The surface covered by this binder is a mostly helical face of the ribonuclease P protein component. It is rich in arginine and lysine, with a small nonpolar patch toward either end. The binder is a 93-residue minibinder that lays its third and fourth helices against this face.

Target sequence: MVRFTALNKKNDFFRLKKETNCFTEKGLRVYIEKNQEKVSRLGISISSKQTTAVERNKFKRRIKEAVRGLEDKESFDIYIIGSKKNLNLKILEIQKIISSHPKLIKK

Starting binder sequence: MTAEERLEKAKKELLEVAKRLAGSPKVAEELFEKLEYFLSRIKKAEEEDLDTLFELAFEEVKRIAEKNGVKFTYEQFDELMDAFDEAVEEALQ

In silico complex, binder last:
Amino acid sequence: MVRFTALNKKNDFFRLKKETNCFTEKGLRVYIEKNQEKVSRLGISISSKQTTAVERNKFKRRIKEAVRGLEDKESFDIYIIGSKKNLNLKILEIQKIISSHPKLIKK
Amino acid sequence: MTAEERLEKAKKELLEVAKRLAGSPKVAEELFEKLEYFLSRIKKAEEEDLDTLFELAFEEVKRIAEKNGVKFTYEQFDELMDAFDEAVEEALQ
């Protein structure tokens, strides 16, 4: 099980949200950068403008489960931005998208 | 169907899913009782508290499963929590 804590600091969010860290597939925007911590950190955002609390919870829950299934020796900061269009993605689909990020691809 | 009847139908479906996935009537009842507790809390909650209540429900399901040696696949966990989400949608109508 990968241990994740919340991305708590505003400066961490701004630093992570660089285009060089970004991978987008099926409208899901995934920012990943290696961190110098002993634990990976996860931030999740979805606009409340056009989503309900139930829809946001479903999205966040599926993201958290998809990320918990990732195994890697390195620690990462992960920030994920979704929209109403992503709400039907299942946990394994989300995991595949995240795993396709260039920062996580293993050759 | 009335709102109350739709909610009760959704709760029955949640219980049936819990029974199928937990592999033990005792664990299924524990899951259902706790999820029903959160459902009632969410029904009465302010909008600003909903995200927290959902997260607590999610964490409690994981805790009960771990306590009882139940290992959900991603599909099983997602199926259980989707049934809970359906009940919440009916409760918030």
């Amino acid at each position: 099980m990968v241990r994740f804590t919340a991305l708590n600091k505003k400066n961490d969010f701004f630093r992570l949200k660089k285009e060089t860290n970004c991978f987008t597939e099926k409208g899901l925007r995934v920012y990943i950068e290696k961190n110098q911590e002993k634990v990976s950190r996860l931030g999740i955002s979805i606009s409340s403008k056009q989503t309900t609390a139930v829809e946001r919870n479903k999205f966040k829950r599926r993201i958290k489960e998809a990320v918990r299934g990732l195994e890697d020796k390195e620690s990462f900061d992960i920030y994920i931005i979704g929209s109403k269009k992503n709400l039907n993605l299942k946990i394994l689909e989300i995991q595949k998208i995240i795993s396709s990020h260039p920062k996580l691809i293993k050759k | 169907m009335t709102a109350e009847e739709r909610l009760e139908k959704a709760k029955k479906e949640l219980l049936e899913v819990a029974k199928r996935l937990a592999g033990s009537p005792k664990v299924a009842e524990e899951l259902f009782e706790k999820l029903e507790y959160f459902l009632s809390r969410i029904k009465k909650a302010e909008e600003e508290d909903l995200d927290t209540l959902f997260e607590l429900a999610f964490e409690e399901v994981k805790r009960i499963a771990e306590k009882n040696g139940v290992k959900f696949t991603y599909e099983q966990f997602d199926e259980l929590m989707d049934a809970f989400d359906e009940a919440v949608e009916e409760a918030l109508q």

All structures and binding outcomes here are computed predictions, with no measurements behind them. Each mutant makes its swaps in the binder, beginning from the best design so far.

Q: On helix 4, Tyr74 rests against target Ile91 and Leu92 and hydrogen-bonds to Gln95, while Met81 touches target Arg61. Does p.Tyr74Val + p.Met81Gln make a better binder than the starting design?

A: No, it is predicted to be a poorer one. No reliable placement emerges, so the new contacts are unknown. Both swaps reduce nonpolar surface, which may matter, but their effects cannot be separated here.

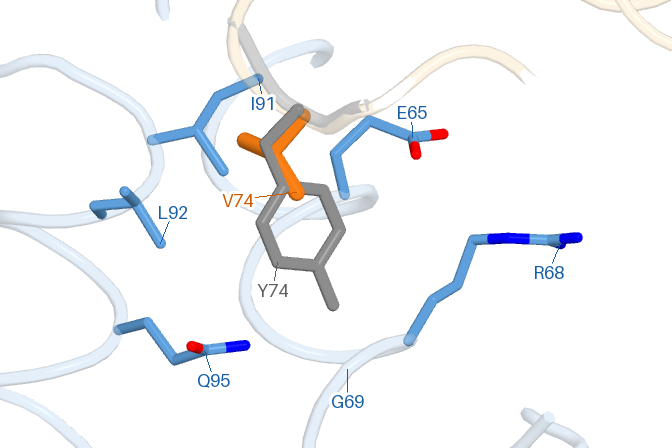
The p.Tyr74Val swap laid onto the earlier pose, with the old side chain gray, the new one orange and target residues, including Ile91, Leu92 and Gln95, blue. The close-ups each come from a single predicted structure, whose polar contacts are dashed; the text counts only contacts that most of the models share.

Q: Asp78, also on helix 4, forms salt bridges with target Arg61 and Arg62 and touches Ile91. Would p.Asp78Ile bind more weakly or more strongly?

A: More weakly, by prediction, and its position on the target is uncertain. Isoleucine might suit target Ile91, but it cannot balance the arginines' charge, which is probably the greater need.

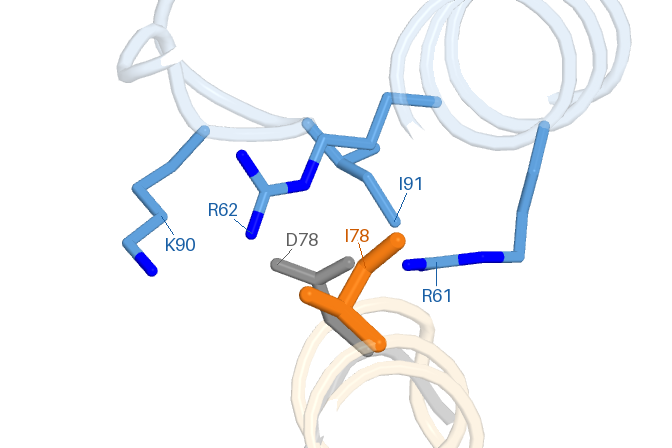
The p.Asp78Ile swap on the earlier pose, with target Arg61, Arg62, Lys90 and Ile91.

Q: Return to Tyr74, on the target's Ile91 and Leu92 patch, and Met81, against target Arg61. Briefly, what does p.Tyr74Asn + p.Met81Tyr do to binding?

A: It impairs predicted binding. The binder sits differently: Asn74 has no consistent partner, while Tyr81 lies against target Ala53, Val54 and Asn57, hydrogen-bonding to the last. These new contacts apparently fail to replace the original fit.

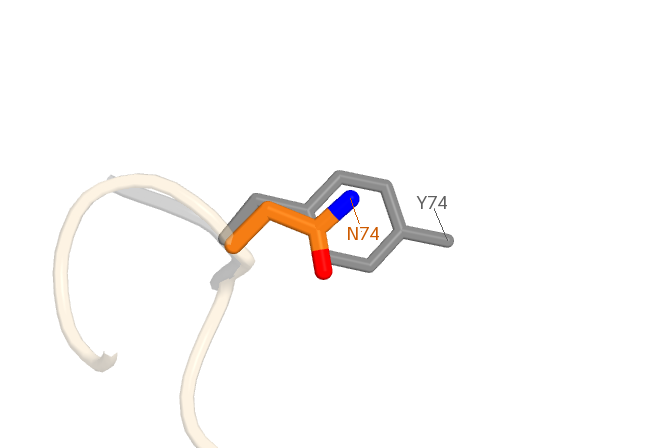
The p.Tyr74Asn swap, with the old binder laid onto the new pose and no target residue near enough to draw.

Q: Phe54, on helix 3, covers target Ala53, Val54 and Asn57. Is p.Phe54Asn an upgrade or a downgrade?

A: A predicted downgrade, with no dependable bound arrangement. A small polar amide is probably a poor cover for the methyl groups of the target's alanine and valine.

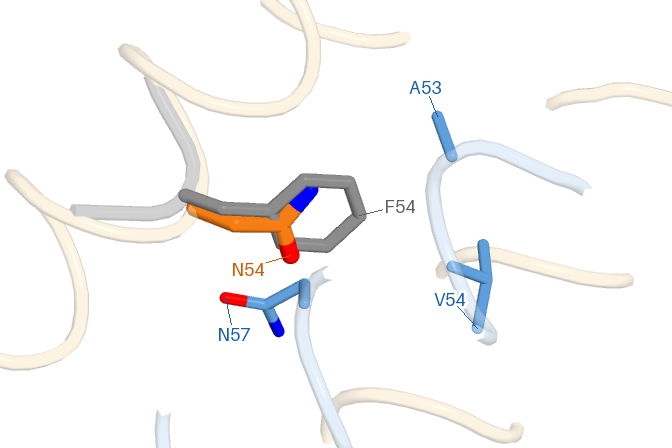
The p.Phe54Asn swap on the earlier pose, with target Ala53, Val54 and Asn57.

Q: On helix 4, Asp82 pairs with target Arg61 and Arg62, and Glu89 leans on target Val54. Will the target be held less tightly after p.Asp82Trp + p.Glu89Asp?

A: Yes, far less tightly, the prediction says, and the contacts are unresolved. Trading salt bridges for a bulky ring could be costly, as could shortening residue 89, but neither swap can be singled out.

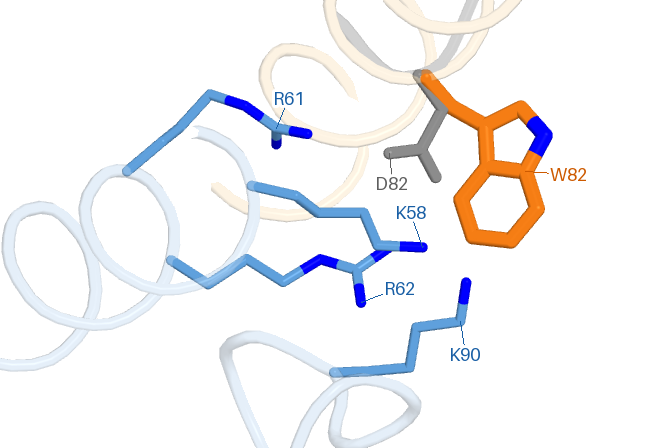
The p.Asp82Trp swap on the earlier pose, with target Lys58, Arg61, Arg62 and Lys90.

Q: The starting design still stands, with Phe54 over target Ala53, Val54 and Asn57. Is the p.Phe54Leu version a better binder?

A: Yes, it is predicted to be better, and it becomes the best design so far. Leucine touches the same residues, suggesting that a smaller nonpolar side chain fits this patch more comfortably. The gain comes even though binder Glu47 loses its salt bridge to target Arg56, and binder Asp78 loses its bridge to Arg61 and its packing against Arg62.

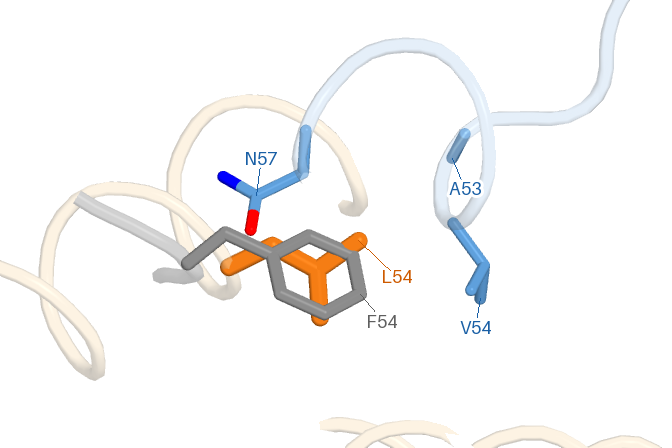
The p.Phe54Leu swap, with target Ala53, Val54 and Asn57.

Q: With Leu54 carried forward, Asp85 on helix 4 touches target Val54 and forms salt bridges with Lys58 and Arg61. Would p.Asp85Gln weaken binding or strengthen it?

A: It is expected to weaken it greatly. The mutant cannot be placed with confidence. Glutamine is longer and neutral, so a negative charge beside these basic residues is probably what is missing.

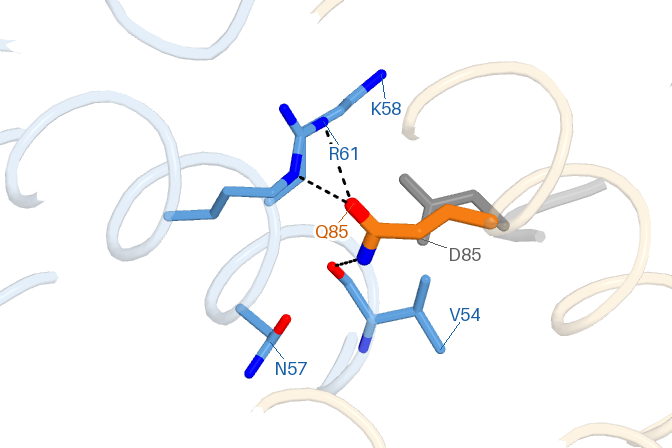
The p.Asp85Gln swap, with target Val54, Asn57, Lys58 and Arg61.

Q: Leu50, on helix 3, sits against target Ala53. In short, how does p.Leu50Glu affect binding?

A: It severely impairs modelled binding. Glu50 only grazes the alanine. Even on a positively charged target, an acid seems ill suited to a spot where its immediate neighbour is nonpolar.

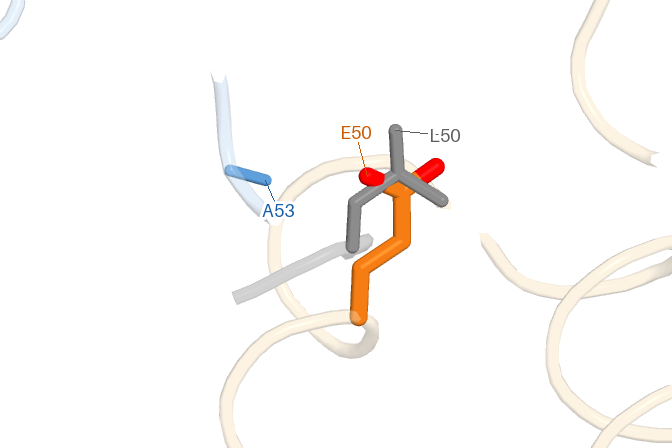
The p.Leu50Glu swap, with target Ala53.

Q: Glu89, near the end of helix 4, lies against target Val54. Would you call p.Glu89Ala an upgrade or a downgrade?

A: A large downgrade in the prediction, leaving no trustworthy pose. Alanine may be too short to reach the valine, and it removes a charge that complements the target overall. The lost contact alone hardly explains so large a drop.

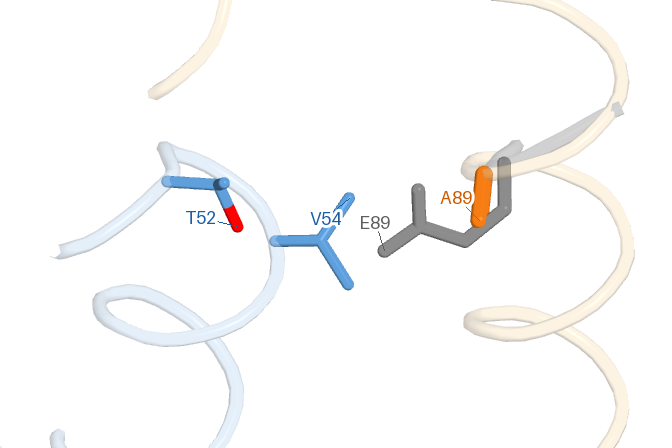
The p.Glu89Ala swap, with target Thr52 and Val54.

Q: Asp51, on helix 3, now forms a salt bridge with target Arg56. Will p.Asp51Leu loosen the binder's hold?

A: Yes, the computed hold is looser. Leu51 settles against target Ala53 and Asn57, and binder Asp78 gains contact with Lys90 and a hydrogen bond to the Ile91 backbone. However, binder Leu54 leaves target Ala53, and binder Phe77 leaves target Glu65. These losses and the missing salt bridge seem to outweigh the gains.

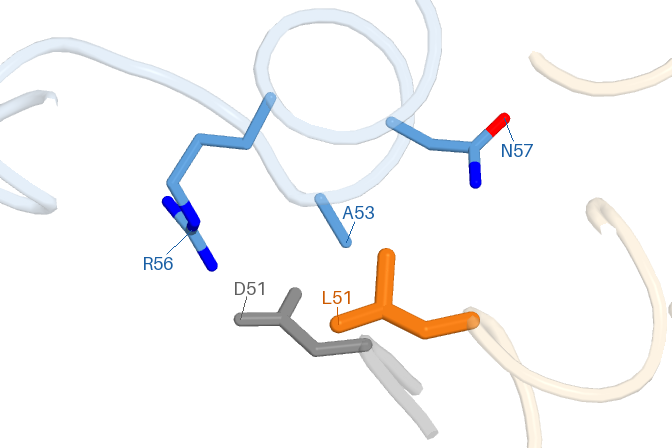
The p.Asp51Leu swap, with target Ala53, Arg56 and Asn57.

Q: Consider Glu89 again, resting on target Val54. Does p.Glu89Tyr bind better than the best design so far?

A: No, it is predicted to bind far worse. Tyrosine makes no lasting contact with the target. Since small and large neutral replacements both fare badly, glutamate's combination of reach and charge may be what counts.

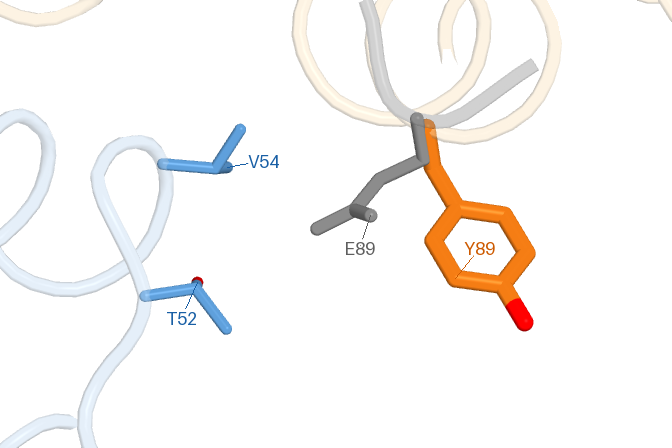
The p.Glu89Tyr swap, with target Thr52 and Val54.

Q: Lys62, on helix 3, forms a salt bridge with target Glu65 but lies near the like charge of target Arg68. Would p.Lys62Gln bind more weakly or more strongly?

A: Probably neither, as the predictions are roughly equal, and Lys62 stays. Glutamine hydrogen-bonds to target Glu65. Giving up the salt bridge may be offset by relief from the repulsion.

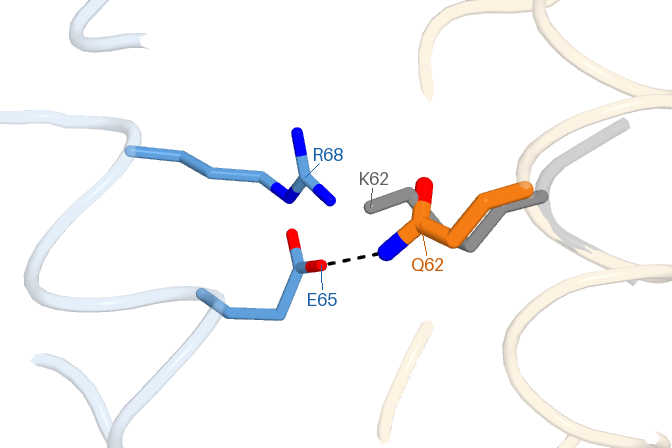
The p.Lys62Gln swap, with target Glu65 and Arg68.

Q: Binder Leu54 covers target Ala53, Val54 and Asn57. Put briefly, what follows from p.Leu54Glu?

A: Predicted binding falls sharply, and no convincing pose remains. Burying a charge against this patch is probably expensive. Like the asparagine result, this points to a need for a nonpolar side chain here.

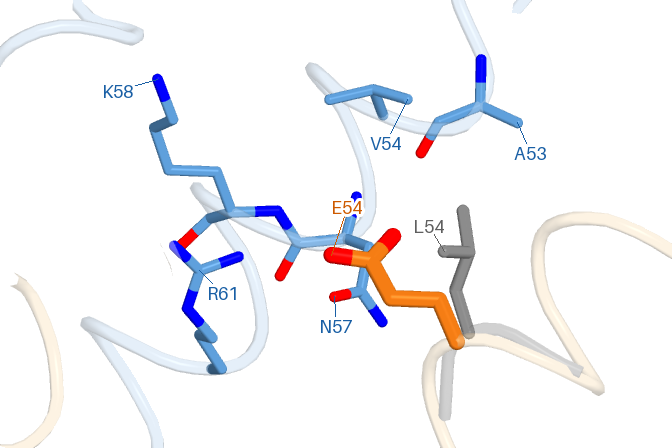
The p.Leu54Glu swap on the earlier pose, with target Ala53, Val54, Asn57, Lys58 and Arg61.

Q: Leu50 touches target Ala53 beside that spot. For binding, is p.Leu50Val a step up or down?

A: A step down, as modelled. Valine still reaches the alanine, but binder Asp51, Leu54 and Phe77 lose their respective contacts with target Arg56, Ala53 and Glu65. The shorter side chain may keep its own contact at the cost of how the helices sit.

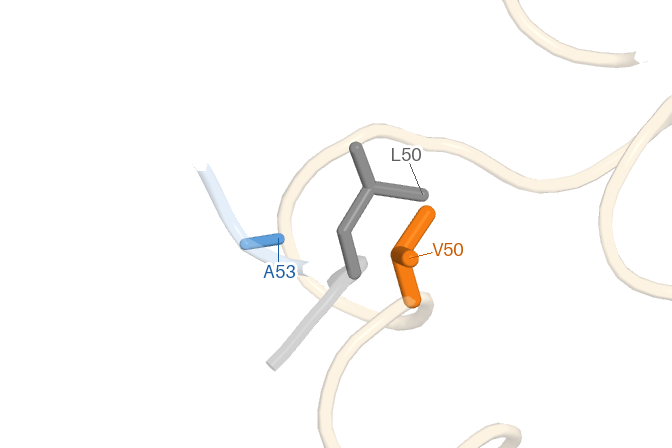
The p.Leu50Val swap, with target Ala53.

Q: Tyr74 lies against target Ile91, Leu92 and Gln95, hydrogen-bonding to the glutamine. Will the target be bound less tightly after p.Tyr74Val alone?

A: Yes, less tightly, by prediction. Valine reaches only target Ile91, although binder Asp78 regains its salt bridge with Arg61. Tyrosine's broad ring and polar tip probably let it serve more of this patch.

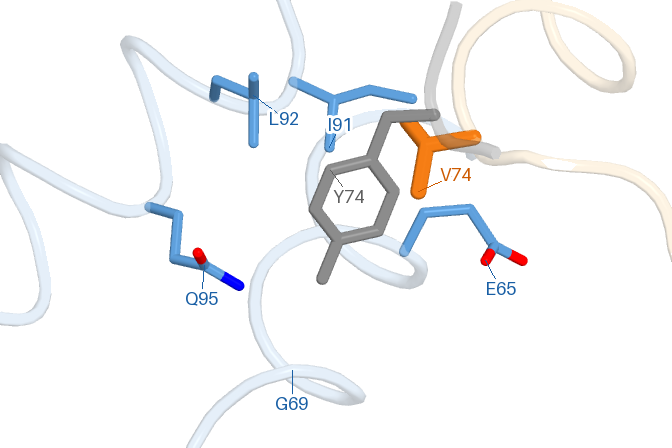
The p.Tyr74Val swap, with target residues including Ile91, Leu92 and Gln95.

Q: Asp51 pairs with target Arg56, and Lys62 pairs with target Glu65 near Arg68. Is the p.Asp51Glu + p.Lys62Arg version a better binder?

A: Yes, it is predicted to be better, and both swaps join Leu54 in the best design so far. Glu51 packs against target Ala53 and Arg56 and forms salt bridges with Arg56 and Lys60. Arg62 keeps the bridge to target Glu65 and lies against it and Arg68, whose like charge remains close. Greater reach with unchanged charges may help, though neither swap can take the credit alone.

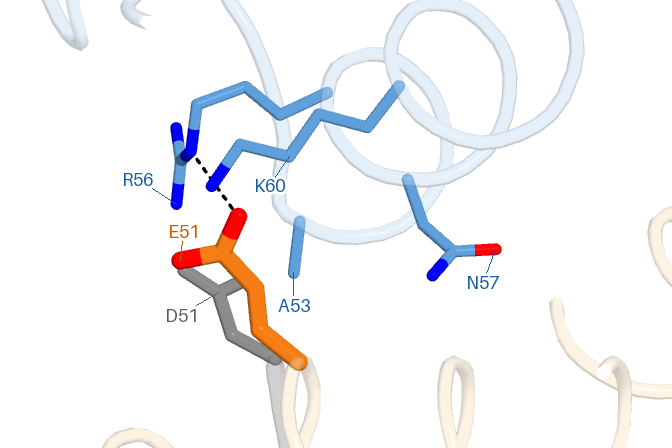
The p.Asp51Glu swap, with target Ala53, Arg56, Asn57 and Lys60.

Q: Phe58, on helix 3, lies across target Arg61, Lys64 and Glu65. Would p.Phe58Tyr bind more weakly or more strongly than the best design so far?

A: More strongly, the prediction says, and the swap is kept. Tyrosine preserves the packing and adds hydrogen bonds to target Glu65 and Arg68, while binder Phe77 gains contact with target Arg61. The added hydroxyl probably suits the charged surroundings of the ring.

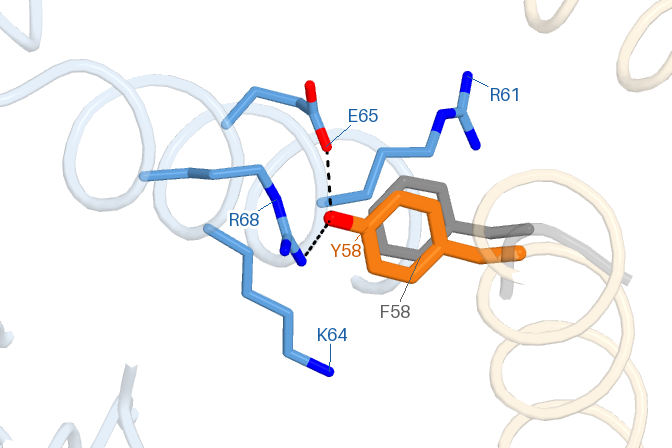
The p.Phe58Tyr swap, with target Arg61, Lys64, Glu65 and Arg68.

The best design overall carries p.Asp51Glu + p.Phe54Leu + p.Phe58Tyr + p.Lys62Arg and is predicted to bind far better than the starting design.

Final binder sequence: MTAEERLEKAKKELLEVAKRLAGSPKVAEELFEKLEYFLSRIKKAEEEDLETLLELAYEEVRRIAEKNGVKFTYEQFDELMDAFDEAVEEALQ

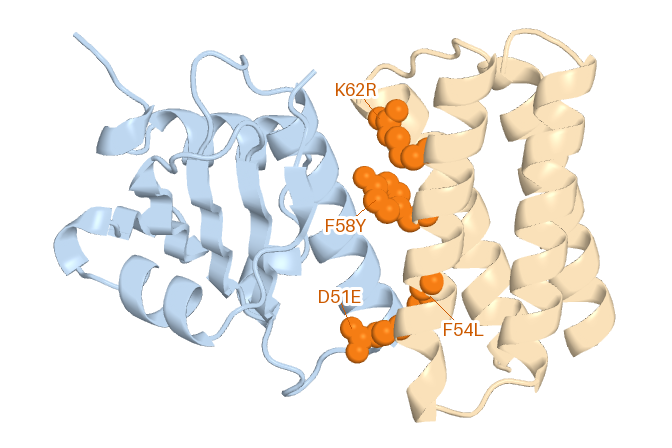
The whole final complex, with the target pale blue, the binder pale orange and the side chains that differ from the start as orange spheres.

Against this target, the predictions favor acidic side chains facing the basic residues. Binder Glu51 meets target Arg56 and Lys60, while binder Asp78, Asp82 and Asp85 line up against Lys58, Arg61 and Arg62. Binder Glu55, Glu59 and Glu66 add salt bridges to target Lys64 or Arg68, though no mutant tests them.

They also favor well-fitted cover for the nonpolar patches. Near target Ala53 and Val54, that means leucine at binder positions 54 and 50, although Leu50 is not among the final modelled contacts. Glutamate is preferred at position 89, for reasons its contact leaves unclear. Tyrosine supplies both packing and hydrogen bonding at position 74, over the target's Ile91 patch, and at position 58 in the middle of the face, where binder Phe77 and Met81 also rest on target Arg61. Position 62 seems more tolerant, accepting lysine, glutamine or, alongside Glu51, arginine.

The predictions argue against polar or charged replacements for the two leucines, smaller side chains at positions 50 and 74, and neutral replacements for the acids at positions 51, 78, 85 and 89.